# Shaping a minibinder around a helix-turn-helix domain

A phenylalanine sits on one helix of the target, a bacterial helix-turn-helix domain protein, among nonpolar, polar and positively charged neighbors. A 75-residue minibinder is modelled against this site. All structures and outcomes here are computed predictions, and none comes from an assay.

Target sequence: MPVIDVKATGNNIKNIIRSKGFKISDVQARCGFNTPQAIFKWMRGDAVPTIDNLIILADMFDTPIDKIIIVTRI

Starting binder: QANAANANELSIDELDDFMDLVDEVEAQGKGDSPVVAAVKEVLDMDDEEEDEEADRVWWSKLLSVYQALKALLAA

The phenylalanine is the target's Phe40. Each trial mutates the working design, meaning the best binder so far, and is compared with it.

## The binder's second helix and the surface around Phe40

What happens with Leu15→Gln? This leucine, in the binder's second helix, rests against the target's Ile24, Phe40 and Met43. The modelled interaction gets stronger, and Gln15 enters the working design.

Glutamine keeps only the Phe40 contact, and the pose shifts. Binder Ile12 moves from the target's Lys14 and Arg18 to its Lys23 and Ser25, binder Asp13 pairs with Lys23, and binder Glu9 loses its hydrogen bond to Ser25. The gain may come from this new seating more than from glutamine itself.

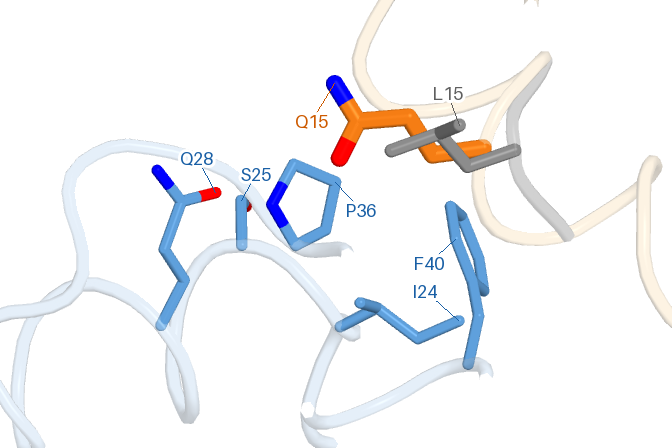
Leu15→Gln near target Ile24, Pro36 and Phe40, with the old binder laid onto the new pose, the old side chain gray, the new one orange and target residues blue. Throughout, dashed lines are the polar contacts of just the one model drawn; some don't hold up in repeat predictions, and the text doesn't count them.

How does Trp58→Asn fare? From the binder's fourth helix, the tryptophan covers the target's Thr35, Pro36, Gln37 and Phe40. The variant is predicted to bind worse and is set aside.

Asparagine hydrogen-bonds to Thr35 and Gln37 but reaches neither Pro36 nor Phe40. The new bonds apparently cannot replace a broad ring lying over nonpolar surface.

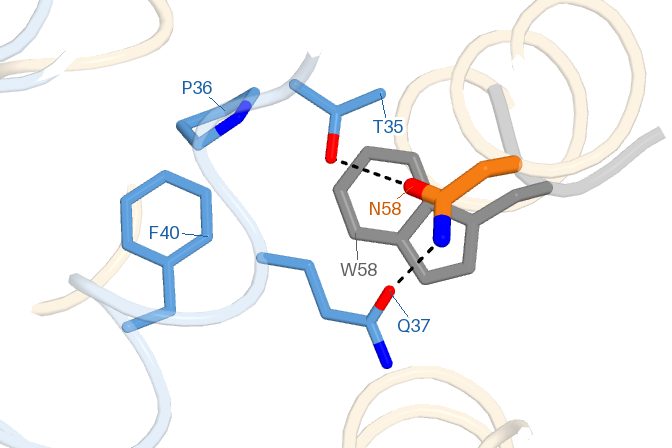
Trp58→Asn beside target Thr35, Pro36, Gln37 and Phe40.

What does Phe18→Met do? Phe18, in the binder's second helix, lies against the target's Phe40. The mutation is predicted to diminish binding sharply, so Phe18 stays.

The model cannot place this variant with confidence, so its contacts are unknown. A flexible methionine may be a poor substitute for a rigid ring against another ring.

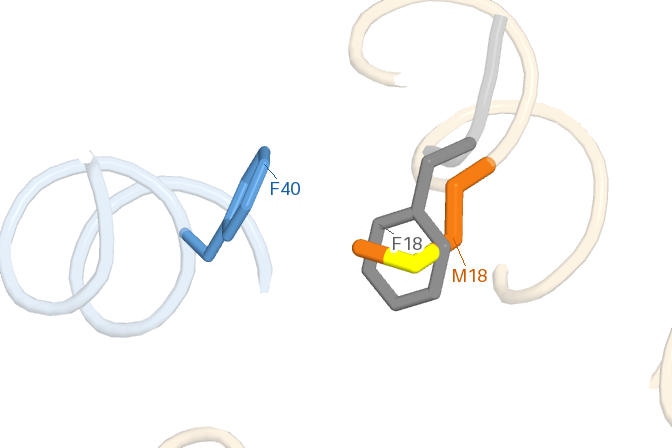
Phe18→Met with target Phe40.

## The polar edges at Ser25 and Thr35

What follows from Ile12→Asp? Since the pose shifted, this second-helix isoleucine has leaned on the target's Lys23 and Ser25. The variant is predicted to bind far better, and Asp12 is carried forward.

Aspartate stays against Lys23 and adds a hydrogen bond to Ser25, although binder Asp16 loses its salt bridge to Lys23. A short, negative side chain probably suits a hydroxyl and a nearby positive charge better than a hydrocarbon does.

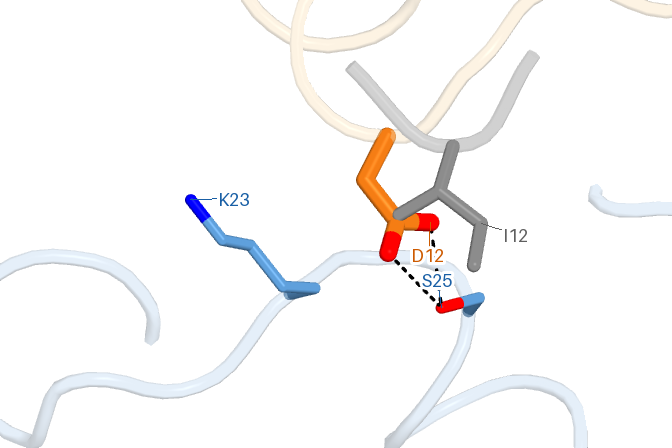
Ile12→Asp beside target Lys23 and Ser25.

How does Asp55→Asn compare? The aspartate, in the binder's fourth helix, touches the target's Thr35. Predicted binding is about the same, and the working design keeps Asp55.

Asparagine holds the same contact, suggesting that the charge is dispensable. Elsewhere, binder Glu26 pairs with the target's Lys7 and binder Glu49 hydrogen-bonds to its Asn34, while binder Asp47 leaves its Gln37, all to no net effect.

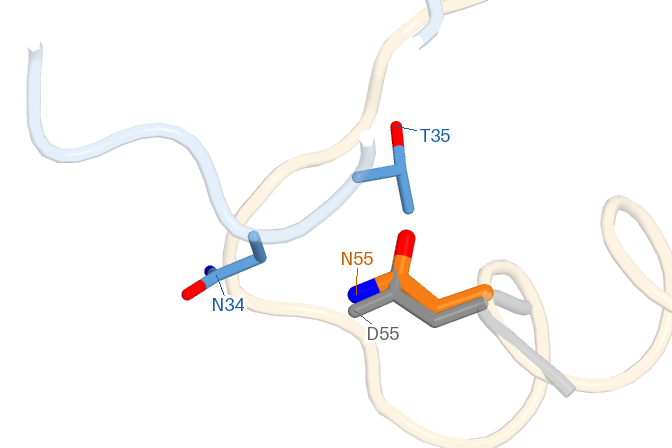
Asp55→Asn beside target Asn34 and Thr35.

What if Asp12→Glu and Phe18→Leu come together? Binder Asp12 touches the target's Lys23 and hydrogen-bonds to its Ser25, while binder Phe18 meets its Phe40. The pair underperforms badly in silico, and neither is kept.

Glutamate retains the Ser25 bond but leaves Lys23, and leucine still reaches Phe40. Losing the ring would fit the earlier methionine result, but the longer acid could also contribute, and this trial cannot separate them.

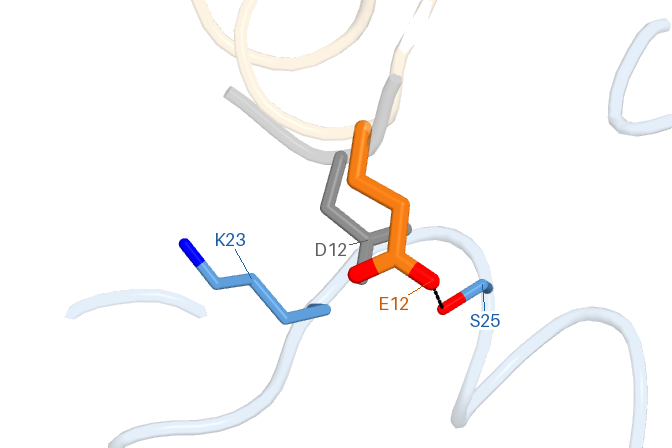
Asp12→Glu, one of the paired mutations, beside target Lys23 and Ser25.

What about Asp55→Ile? Here a branched hydrocarbon replaces the binder aspartate that touches the target's Thr35. The mutation is predicted to be harmless but brings no gain, and it is left out.

Isoleucine contacts the target's Asn34 as well as Thr35. With acid, amide and hydrocarbon all faring alike, this position seems to contribute little through its chemistry.

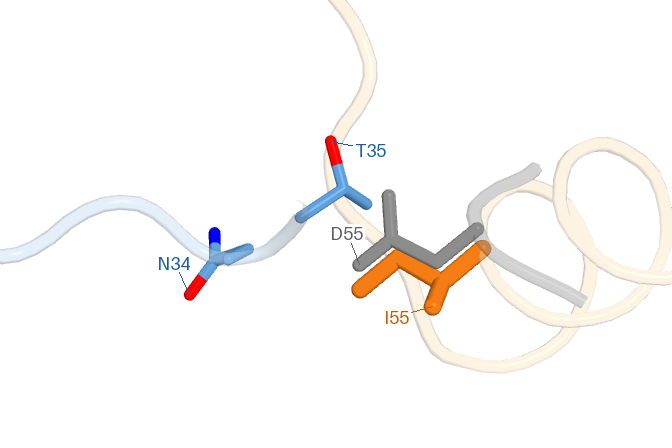
Asp55→Ile beside target Asn34 and Thr35.

What is the effect of Asp13→Asn? This aspartate in the binder's second helix forms a salt bridge with the target's Lys23. The modelled interaction is essentially unchanged, and Asp13 remains.

Asparagine makes no lasting contact with the target. The bridge seems to be worth little, as is common for charge pairs exposed to water.

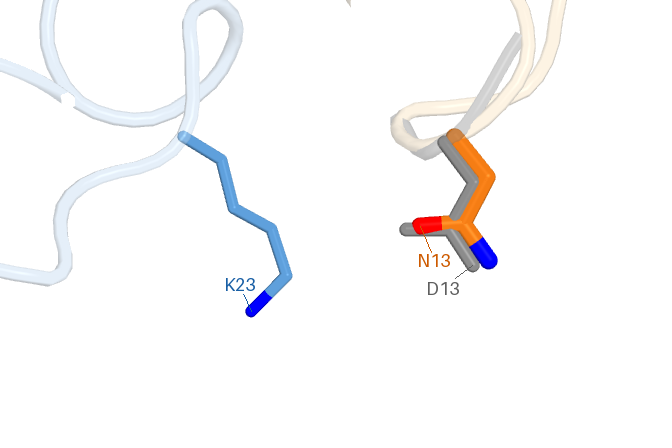
Asp13→Asn near target Lys23.

## Around the target's Met43 and Gln37

How does the site respond to Met19→Phe? The methionine extends from the binder's second helix to the target's Phe40 and Met43. The modelled interaction gets weaker, so Met19 is retained.

Phenylalanine keeps those neighbors and also reaches the target's Ile24 and Arg44, so the contacts alone do not explain the decline. A rigid ring may fit this space less comfortably than a chain that can bend.

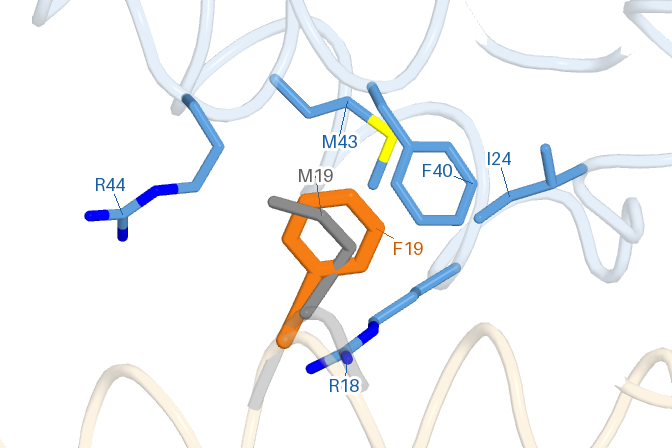
Met19→Phe among target Ile24, Phe40, Met43 and Arg44.

What comes of Leu43→Pro? In the binder's third helix, Leu43 nestles against the target's Phe40 and Arg44, and its backbone hydrogen-bonds to the target's Gln37. The mutation is predicted to be very harmful and is dropped.

The backbone bond survives, but both side-chain contacts disappear. Proline probably leaves a gap beside Phe40, and since it lacks a backbone amide hydrogen, it may also distort the helix.

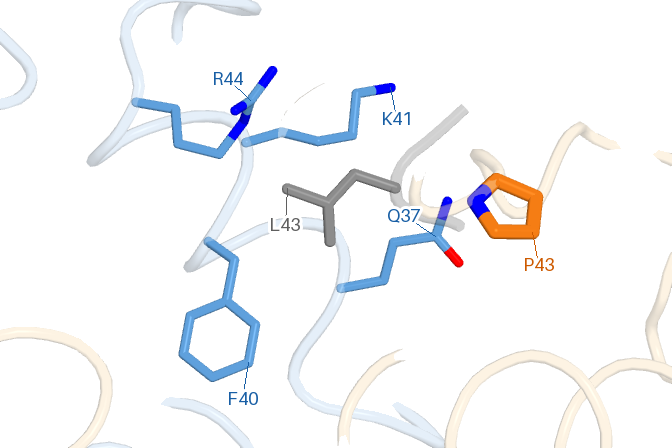
Leu43→Pro near target Gln37, Phe40 and Arg44.

What do Asp16→Met and Val22→Ile do together? Both lie in the binder's second helix, where the Asp16 backbone hydrogen-bonds to the target's Arg18 and Val22 touches its Arg44. The pair is predicted to boost binding, and both join the working design.

Methionine stretches along the target's Lys14, Arg18, Ile24 and Met43, while isoleucine keeps the Arg44 contact. Binder Met19 also reaches Arg44, and binder Asp20 gains a salt bridge to Lys14. The long stems of lysine and arginine offer nonpolar surface, which plausibly suits methionine, but neither mutation is tested alone, so the credit belongs to the pair.

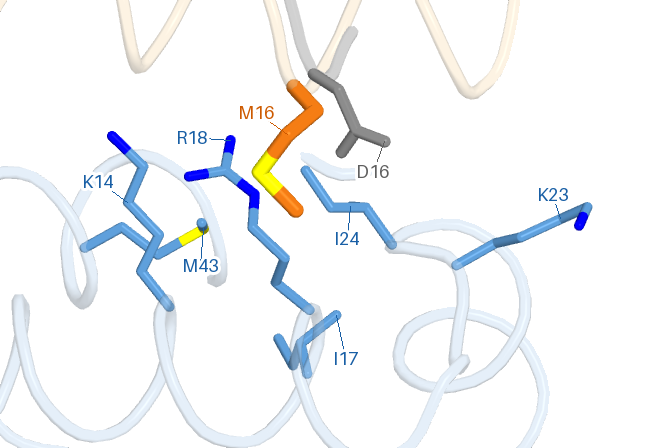
Asp16→Met, one of the paired mutations, among target Lys14, Arg18, Ile24 and Met43.

## The periphery of the interface

What does Glu50→Asp change? From a binder loop, Glu50 hydrogen-bonds to the target's Asn34. Predicted binding holds about level, and Glu50 stays.

The shorter aspartate only grazes Asn34. A hydrogen bond from a loop at the rim probably adds little when water can take its place.

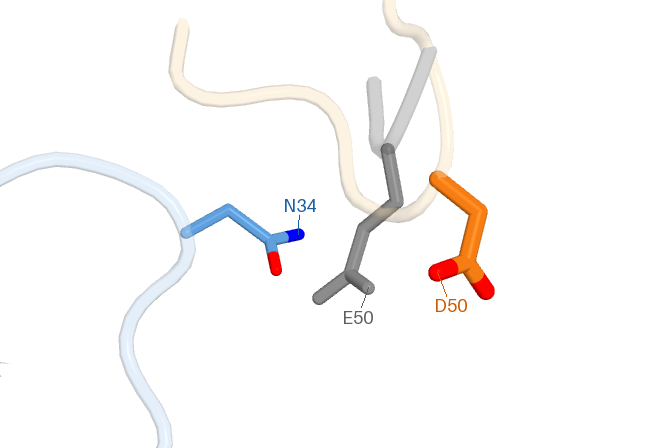
Glu50→Asp near target Asn34.

And Asp13→Glu? In the current working design, binder Asp13 no longer has a stable partner on the target. The variant performs much the same in silico and is not adopted.

Glutamate finds no partner either, despite its longer reach. As with asparagine, the result suggests a position facing mostly solvent.

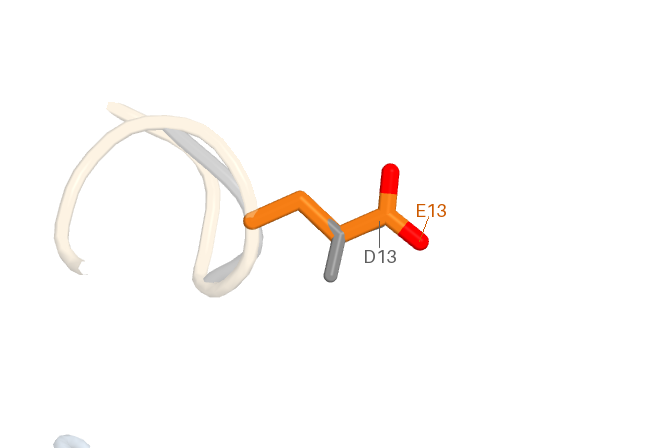
Asp13→Glu, with no target residue close enough to be drawn.

## The face formed by Phe40 and Arg44

What is the result of Phe18→Gly? The binder's ring still sits against the target's Phe40. The modelled interaction gets much weaker, and the working design is unchanged.

Glycine holds no contact with the target, and binder Ile22 comes away from the target's Arg44. Glycine can loosen a helix too, but the missing ring is the feature shared with the methionine and leucine variants, and so the likeliest cause.

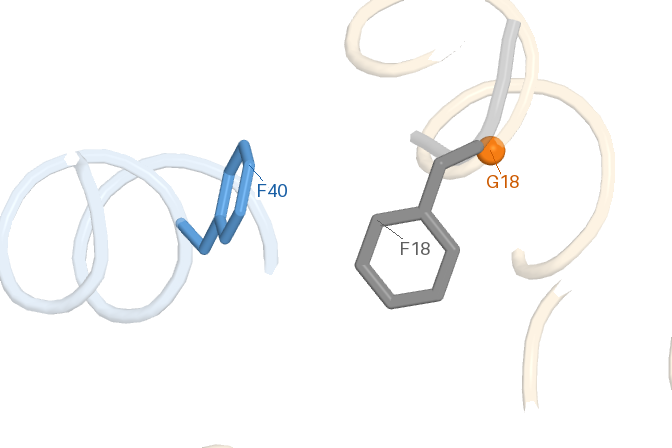
Phe18→Gly with target Phe40.

Where does Val36→Met lead? This valine in the binder's third helix just brushes the target's Arg44. The mutation is predicted to be neutral, so Val36 remains.

Methionine is no more engaged with Arg44 than valine is. The position appears too marginal for extra length to matter.

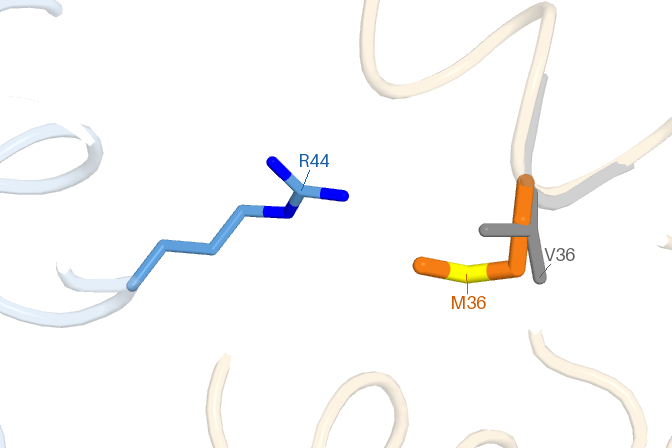
Val36→Met near target Arg44.

How do Met45→Gln and Leu62→Tyr fare as a pair? Met45, in a binder loop, hydrogen-bonds through its backbone to the target's Gln37, and Leu62, in the fourth helix, presses against its Phe40. The variant is predicted to bind far worse and is discarded.

Tyrosine still touches Phe40, but Gln45 loses hold of the target. Binder Leu43 also loses its backbone bond to Gln37, and binder Met16 and Met19 part from the target's Met43 and Arg44, respectively. The bulkier tyrosine may push the surfaces apart, or glutamine may unsettle the loop; the blame cannot be divided.

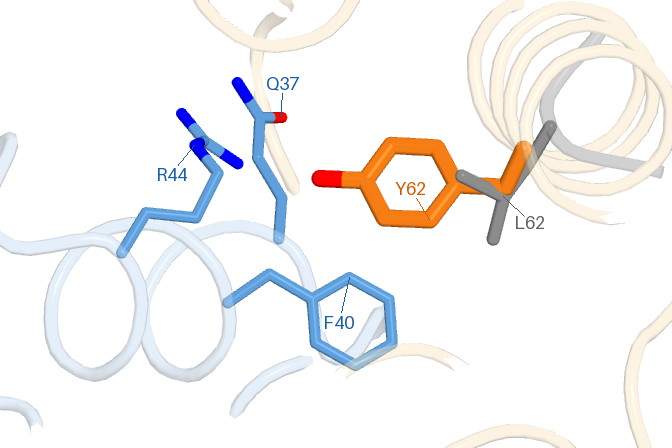
Leu62→Tyr, one of the paired mutations, near target Gln37, Phe40 and Arg44.

What happens with Val39→Tyr? The valine, in the binder's third helix, makes only glancing contact with the target's Arg44. The mutation is predicted to diminish binding greatly, and Val39 is kept.

Tyrosine settles against Arg44, but binder Phe18 separates from the target's Phe40, and binder Met16 from its Met43. The large ring seems to win a contact at the edge by disrupting the center.

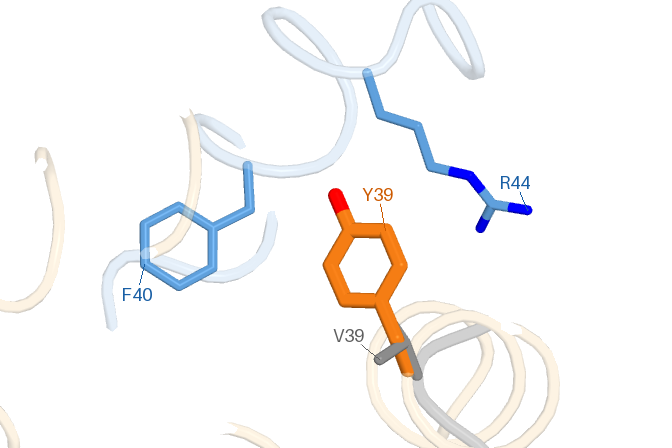
Val39→Tyr near target Phe40 and Arg44.

## Across the site, from Ser25 to Arg44

What do Asp12→Asn and Ile22→Leu bring? Binder Asp12 lies by the target's Lys23 and hydrogen-bonds to its Ser25, while binder Ile22 meets its Arg44. The pair underperforms in silico and is not carried forward.

Asparagine stays by Lys23 but bonds to the backbone of the target's Ile24 instead of Ser25. Leucine still touches Arg44, and binder Met16 loses the target's Met43. The lost charge and redirected bond may be responsible, though the changed shape at position 22 could matter as well.

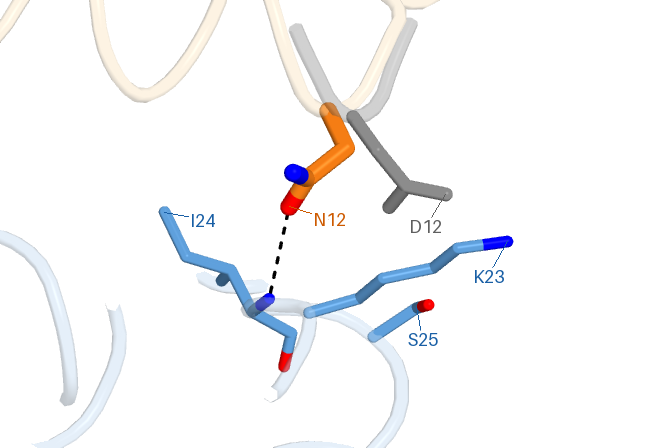
Asp12→Asn, one of the paired mutations, beside target Lys23, Ile24 and Ser25.

What does Leu62→Gln do? This binder leucine sits against the target's Phe40. The mutation is predicted to be severely harmful, so Leu62 stays.

Glutamine scarcely reaches Phe40. Binder Leu43 loses its backbone bond to the target's Gln37, and binder Met16 loses its contact with Met43 on the target. Both losses also appear in the variant containing Tyr62, suggesting that leucine's size and nonpolar character help seat the wider interface.

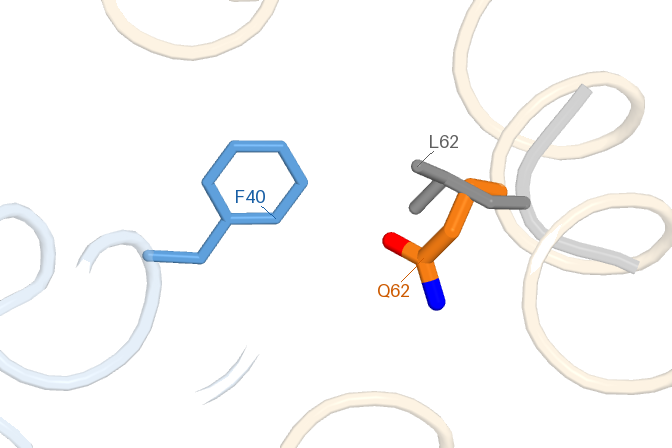
Leu62→Gln with target Phe40.

## What this target wants from a binder

The best design carries Ile12→Asp, Leu15→Gln, Asp16→Met and Val22→Ile. It is predicted to bind far better than the starting binder, and its interface is modelled with confidence.

Final binder: QANAANANELSDDEQMDFMDLIDEVEAQGKGDSPVVAAVKEVLDMDDEEEDEEADRVWWSKLLSVYQALKALLAA

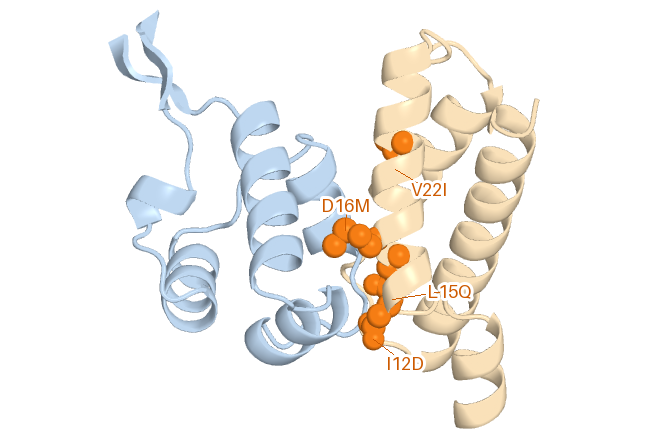
The whole final complex, with the target pale blue, the binder pale orange and the side chains that differ from the start as orange spheres.

The predictions favor a close-fitting, largely nonpolar cradle around the target's Phe40. On the binder, this means an aromatic ring at position 18, leucines at 43 and 62, a flexible methionine at 19, and a tryptophan at 58 that also covers the target's Thr35, Pro36 and Gln37. Position 15 is the exception, where glutamine outperforms leucine in silico, along with a shift in pose.

Toward the edges, the models favor aspartate at binder position 12, beside the target's Lys23 and Ser25. They also favor Met16 and Ile22 as a pair, the first spanning the target's Lys14, Arg18, Ile24 and Met43 and the second touching its Arg44. Binder positions 13, 36, 50 and 55 tolerate the substitutions tried without predicted gain.

The predictions argue against removing the binder's rings at 18 and 58, putting proline at 43 or glutamine at 62, and adding bulky aromatics at 19 or 39. They favor preserving the fit around the target's Phe40 over collecting extra contacts at the rim.